User: The target is a glutamine amidotransferase domain-containing protein from Halobacteriovorax.

Target sequence: MRVVIIDFEDSFTFNIYSMIKELEIEAYVVNYKNFNVDLLSEFSHIILGPGPGSILDYQGYFPLVDKLILDALGQRIKLIGICLGHQLIHNRLGREVSRLENPIHGQSIEFSFPDSKYLTKGLRNKNVSLQFYNSWGVVNGPCNLDFELEIFGTSDEILASFSKNITTYQFHCESIGTSFQKELFHQFLV

Starting minibinder: LLFNGRFLAWEKRSDDDNTVYIYYYEKPDGSEDYVRAVYVIVDKKTGEIEIEAEDVPRSSVPQ

Predicted structure:
């Protein structure tokens, strides 16, 4: 298992790296501007990390995100999106990303994960705290992928999506304000 | 869009100028004769990516 984290020049990127290293998994960080498609053949897991701004700031990288989605659907990789990465993946799957009416700025929200076969035992029926820093959210709507499980906020925004090879979190699983961090990481690593 | 059918196969082709990744999908309409081919064309010098799609005969799918 070899994991690469795509760094969108965000201070939280190395918290993601540190969590994966604590799990004794081989991990690497690559700046999004230096990303080479041929390097992807060396990795089993690709994490699109957090980043500043909106997805519109990254339009030049949409073809790359499309390739990563294609690789995941072709079962070549596991693709993970965190915060900005969650928004990039969903937008390329046909969903709208819009500014939140009531933005969540540095808040933890209590959430109960369901008893779903698409979750690992570590997350089933768990009450968790989820840390958010986003001003933008993914609007629920038509999607080019049938996710096996999706988690929605009170305004019907997508907080998490789970499939065999694509997992996305709007929240920061690497943040100290998020509980059950190892279980959240294990969910997309295995 | 480009990937809303069942995945069938993929292949990689390369020449002096480009690396091309080709992903094959069943068409959502259930066509027996044609499949969707998605081409990811990577420029070897710049790393720029172009994505194109077309319908091709099912016999085009690699074994």
């Amino acid at each position: 298992m070899r994991v690469v984290i795509i760094d969108f020049e965000d201070s939280f990127t190395f918290n993601i790296y540190s969590m994966i290293k604590e799990l004794e998994i081989e991990a690497y960080v690559v700046n999004y501007k230096n990303f080479n498609v041929d390097l992807l053949s060396e990795f089993s897991h690709i994490i699109l990390g957090p980043g500043p701004g909106s997805i519109l700031d990254y339009q030049g990288y949409f073809p790359l995100v499309d390739k990563l989605i294609l690789d995941a659907l072709g079962q070549r990789i596991k693709l993970i999106g965190i915060c900005l990465g969650h928004q990039l993946i969903h937008n390329r799957l046909g969903r709208e990303v819009s500014r939140l009416e009531n933005p969540i700025h540095g808040q933890s929200i209590e959430f109960s994960f369901p008893d779903s076969k698409y979750l690992t035992k570590g997350l089933r029926n768990k009450n968790v705290s989820l840390q958010f820093y986003n001003s933008w959210g993914v609007v629920n709507g038509p999607c080019n992928l049938d996710f096996e499980l999706e988690i929605f906020g009170t305004s019907d925004e997508i907080l998490a999506s789970f499939s065999k090879n694509i997992t996305t979190y709007q929240f920061h699983c690497e943040s100290i304000g998020t509980s059950f961090q190892k279980e959240l990481f294990h969910q997309f690593l295995v | 869009l480009l990937f809303n059918g069942r995945f069938l196969a993929w292949e990689k082709r390369s020449d002096d100028d480009n690396t091309v990744y080709i992903y094959y999908y069943e068409k959502p309409d259930g066509s027996e004769d044609y499949v969707r081919a998605v081409y990811v064309i990577v420029d070897k010098k710049t790393g720029e990516i172009e994505i194109e799609a077309e319908d091709v005969p099912r016999s085009s799918v690699p074994q």

All structures and binding outcomes here are predicted rather than measured.

True or false: F7→N, in a binder loop, would boost affinity. The starting design has no reliable pose, so F7's contacts are unknown.

Reply: False; predicted affinity goes down. The mutant lacks a reliable pose too, so contacts cannot explain why. The starting design remains the template.

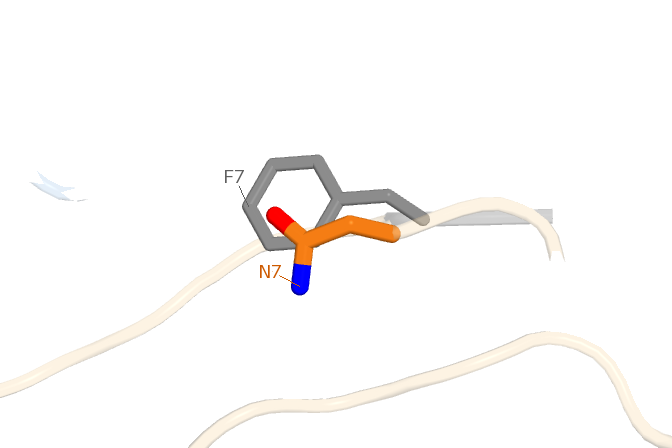
F7→N, with the old binder overlaid on the new pose and no target residue nearby; close-ups show old side chains gray, new ones orange and target residues blue. Dashes in these pictures mark polar contacts in a single prediction; the text counts only contacts that most of the models share.

User: Does V40→A, in the binder's third strand, weaken binding? V40's contacts are likewise unknown.

Reply: No, it greatly strengthens predicted binding. A credible pose appears, with A40 against target K67. The smaller side chain may let the sheet approach that helix. This becomes the template.

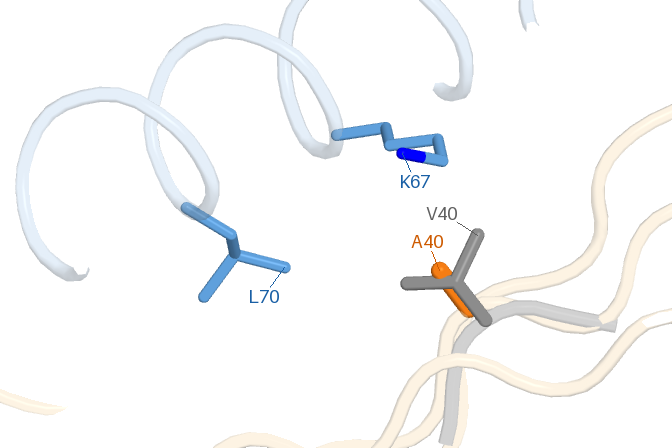
V40→A beside target K67 and L70.

User: Say whether N4→L hurts or helps. This binder loop residue grazes target N144.

Reply: It hurts predicted binding badly, leaving no dependable pose. The position may prefer a polar side chain.

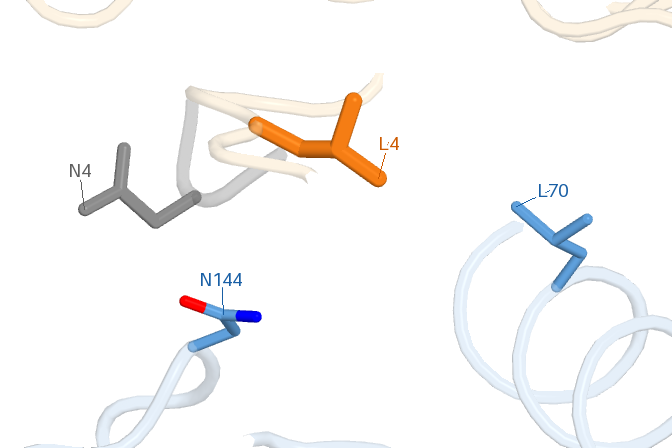
N4→L, overlaid on the template's pose, near target L70 and N144.

User: Binder I49, in the fourth strand, rests against target V37, P63 and L64. Does I49→S compromise binding relative to the template?

Reply: Yes, severely, in the prediction. The binder's placement becomes uncertain, probably because serine is too small and polar for that hydrophobic patch.

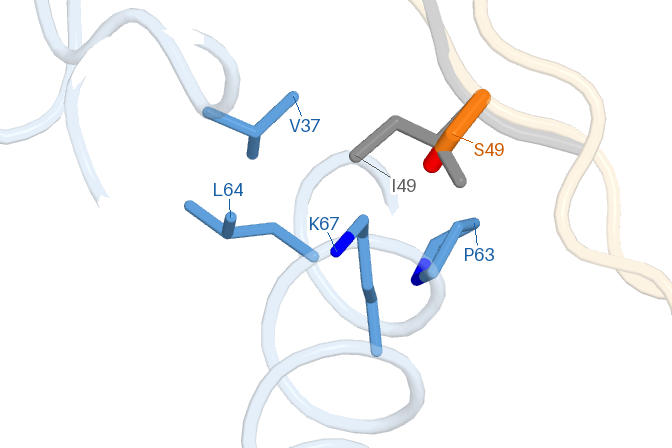
I49→S, overlaid on the template's pose, near target V37, P63 and L64.

User: True or false: L2→E with W10→H would boost affinity. Binder loop residue L2 contacts target D66, and first-strand W10 contacts target R76.

Reply: False; predicted affinity falls sharply, and no clear pose remains. Glutamate might repel target D66, but the two mutations' effects cannot be separated.

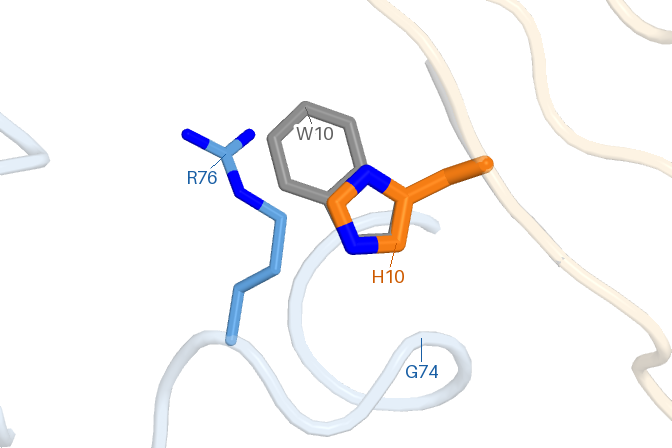
W10→H, overlaid on the template's pose, near target G74 and R76.

User: Does Y21→E weaken binding? Y21, in the binder's second strand, lies against target K67.

Reply: Yes, modelled binding is far weaker, without a trustworthy pose. Although glutamate could pair with lysine, the ring's packing seems to matter more.

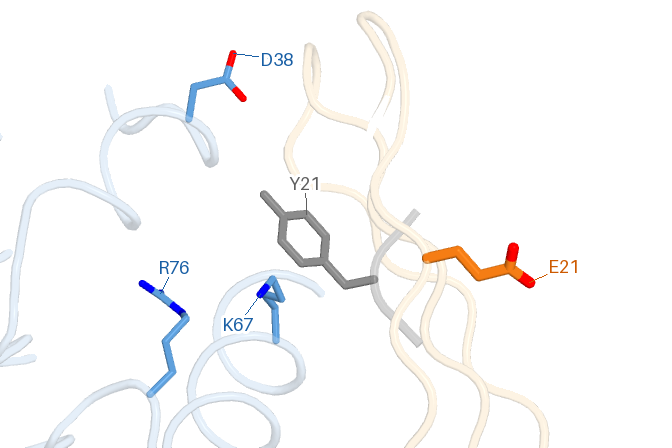
Y21→E with target D38, K67 and R76.

User: Say whether T19→F hurts or helps. On the same binder strand, T19 just brushes target D38.

Reply: Neither; predicted binding is about level. F19 also only brushes that aspartate, suggesting the ring finds little to cover. The template keeps T19.

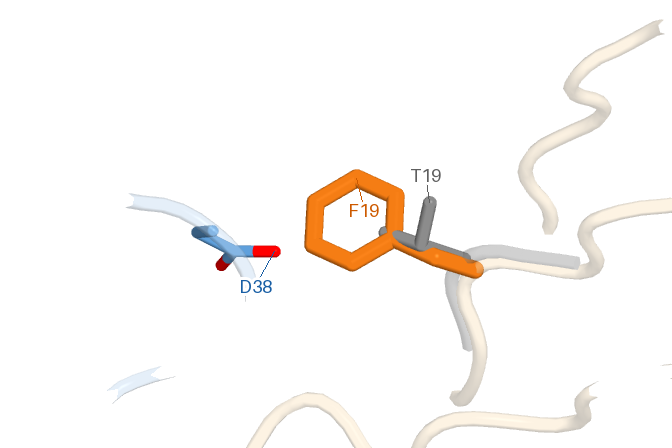
T19→F beside target D38.

User: Does V42→Y compromise binding? V42, in the binder's third strand, contacts target V37 and K67.

Reply: No, it's a predicted improvement, and joins the template. Y42 sits against target V37 and D38, while binder T19 and Y21 gain hydrogen bonds to that aspartate, T19 packing there too. The larger ring may settle this side of the sheet.

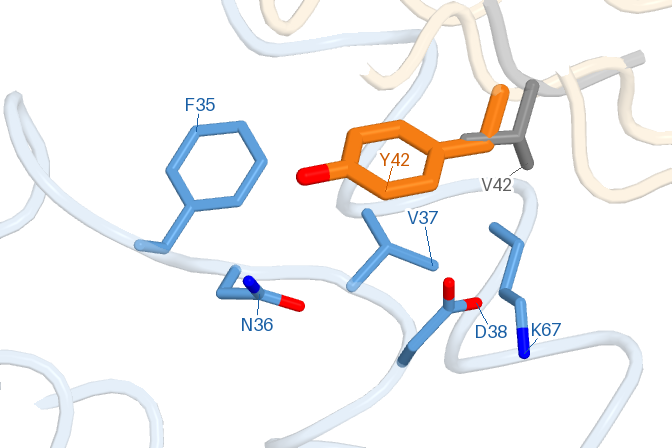
V42→Y with target V37, D38 and K67.

User: True or false: F7→N would boost affinity in this template, where binder F7 covers target L73 and G74.

Reply: False; computed affinity drops steeply, and the pose becomes unreliable. Asparagine probably cannot replace the ring's nonpolar surface.

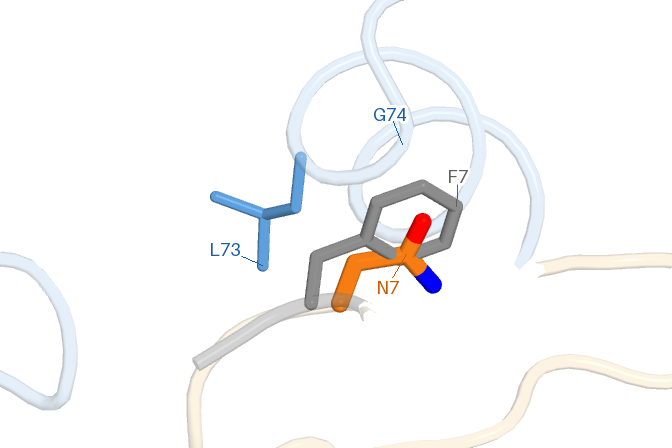
F7→N, overlaid on the template's pose, near target L73 and G74.

User: Does Y25→F weaken binding? Y25, in the binder's second strand, leans on target L70.

Reply: No, it strengthens predicted binding and is carried forward. F25 reaches both L70 and L73 of the target, and shedding the hydroxyl likely suits these leucines. Binder L1 gains contact with target I69 and a backbone-to-backbone hydrogen bond with target R92. Binder Y42 takes over hydrogen bonding to target D38 from T19 and Y21.

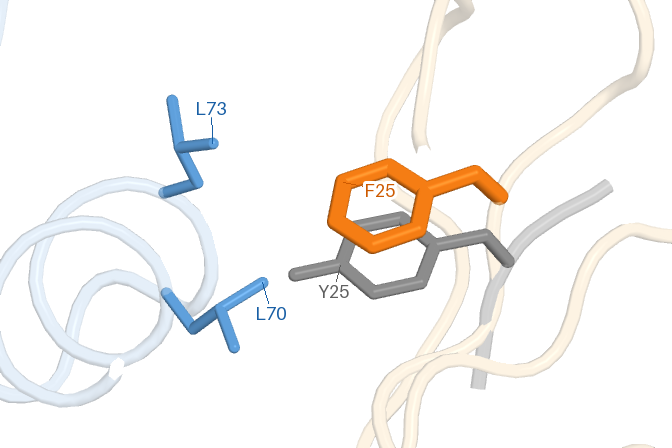
Y25→F beside target L70 and L73.

User: Say whether Y42→T hurts or helps. Binder Y42 contacts target V37 and D38, hydrogen bonding to the latter.

Reply: It hurts, by prediction. T42 keeps only target V37, while binder Y21 leaves that valine and hydrogen bonds to target R76. Threonine has a hydroxyl but probably lacks the reach for target D38.

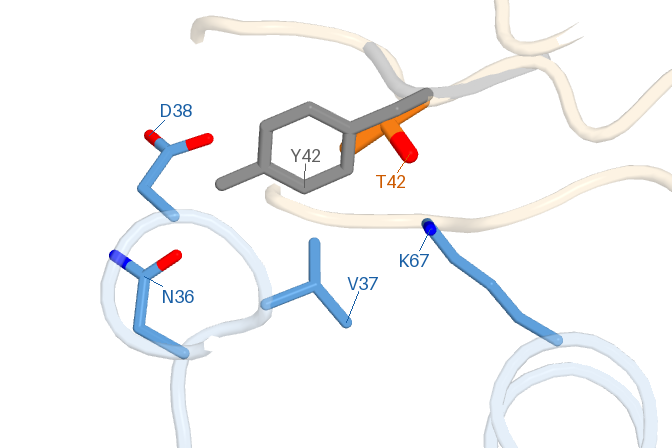
Y42→T with target N36, V37 and D38.

User: Does Y42→A, replacing the same tyrosine at target V37 and D38, compromise binding?

Reply: Yes, it is expected to. A42 scarcely reaches target V37, and binder Y21 again loses that contact. Both short replacements suggest that tyrosine's length matters.

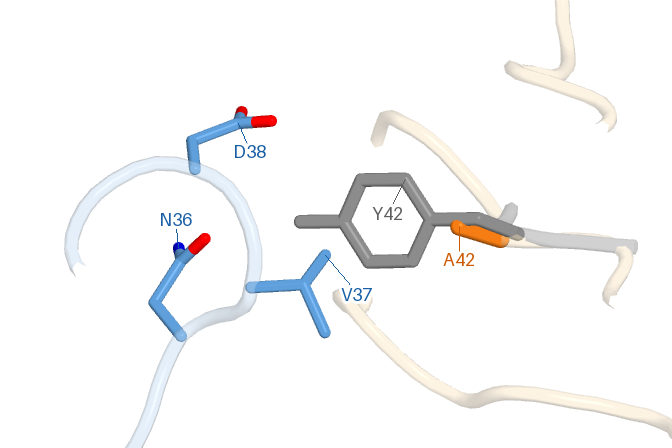
Y42→A with target N36, V37 and D38.

User: True or false: F7→L would boost affinity. Binder F7 still covers target L73 and G74.

Reply: False; predicted affinity goes down. L7 retains only target L73, and binder L1 loses target I69. Being hydrophobic seems insufficient without the ring's breadth.

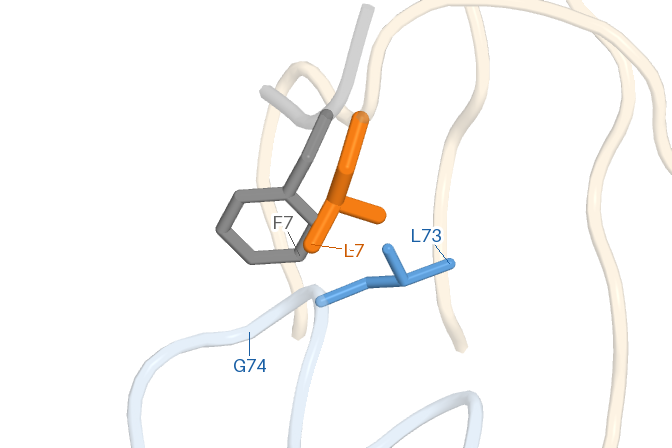
F7→L beside target L73 and G74.

User: Does L1→E with Y42→L weaken binding? At the binder's tip, L1 contacts target D66 and I69, and its backbone hydrogen bonds to target R92 and N144. Binder Y42 holds target V37 and D38.

Reply: Yes, predicted binding weakens greatly. E1 only skims target N144, and L42 keeps just target V37. New packing by binder F3 on target D66 and I69, and binder Y23 on target K67, apparently cannot compensate. Either mutation, or both, could be responsible.

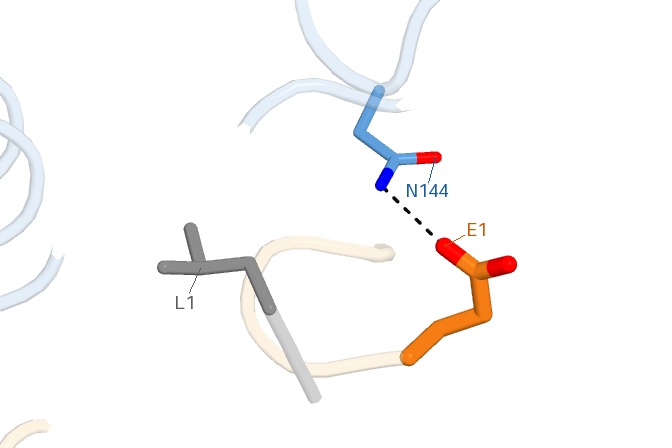
L1→E near target N144, with the old binder overlaid on the new pose.

User: Say whether I49→Y hurts or helps. Binder I49 still meets target V37, P63 and L64.

Reply: It hurts modelled binding badly. Y49 keeps those partners and adds target K67. However, binder Y42 loses its hydrogen bond to target D38, and binder L1 trades target I69 and R92 for packing on N144. The bulky ring may push the binder out of position.

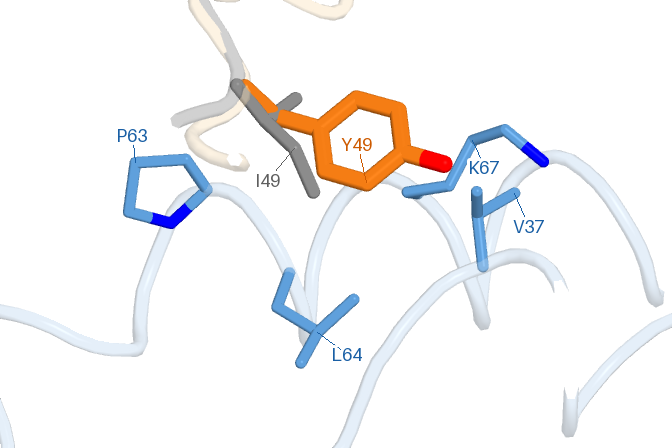
I49→Y with target V37, P63, L64 and K67.

User: Does V38→L compromise binding? V38, in the binder's third strand, touches target L70.

Reply: No, it roughly matches the template in the prediction. L38 touches the same leucine, so the extra carbon seems to add little. The template keeps V38.

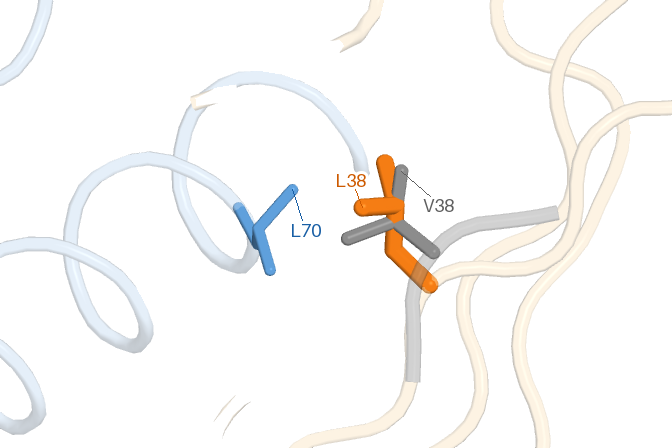
V38→L beside target L70.

User: True or false: N4→H with W10→D would boost affinity. Binder N4 lightly touches target N144, and binder W10 now only grazes target G74.

Reply: True, predicted affinity goes up, and both enter the template. H4 hydrogen bonds to target N144, D10 forms a salt bridge with target R76, and binder F3 gains target I69. Turning marginal contacts into polar pairs plausibly helps, though neither mutation can be credited alone.

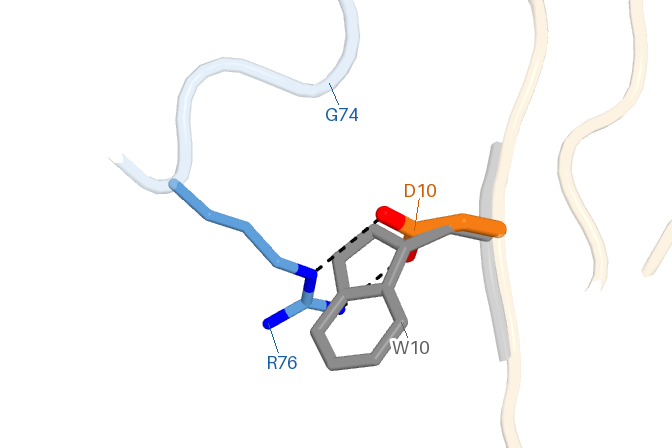
W10→D with target G74 and R76.

User: Does L1→M weaken binding? Binder L1 now hydrogen bonds through its backbone to target N144.

Reply: Yes, predicted binding is far weaker, with no convincing pose. That contact doesn't explain it, since methionine has the same backbone.

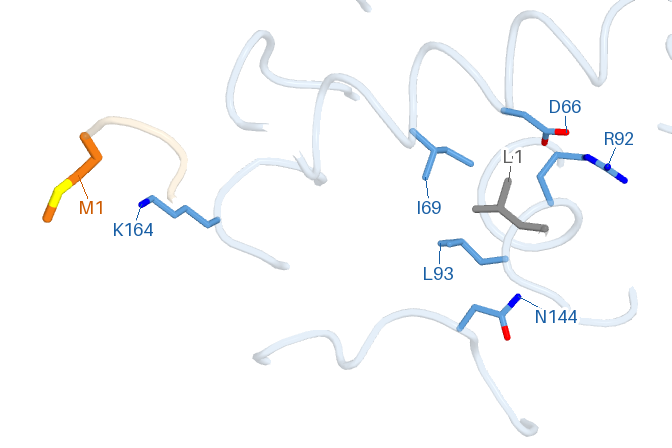
L1→M, overlaid on the template's pose, near target D66, I69, R92 and N144.

User: Which design ranks best, and what does this target want?

Reply: The template carrying N4→H, W10→D, Y25→F, V40→A and V42→Y ranks best. It has a confidently modelled interface and is predicted to bind far better than the start.

Final sequence: LLFHGRFLADEKRSDDDNTVYIYYFEKPDGSEDYVRAVYAIYDKKTGEIEIEAEDVPRSSVPQ

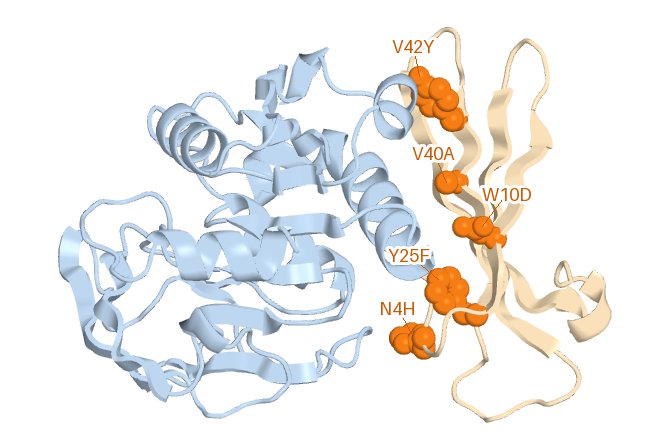
The final complex, with the target pale blue, the binder pale orange and side chains differing from the start as orange spheres.

The predictions favor closely fitted nonpolar side chains against the target's helices. On the binder, that means small A40 at target K67, branched I49 at target V37, P63 and L64, and aromatic F7 and F25 around target L73. Binder Y21 adds a ring against target V37 and K67. Binder F3, Y23 and I51 also line the interface, though their alternatives are untested.

Around this core, they favor polar groups that reach a partner: binder Y42 to target D38 and, as a pair, binder H4 and D10 to target N144 and R76. Extra bulk at binder positions 19 and 38 brings no predicted gain. The predictions argue against valine at binder position 40, short side chains at 42, serine or tyrosine at 49, losing the rings at 7 or 21, leucine at 4, and methionine at 1.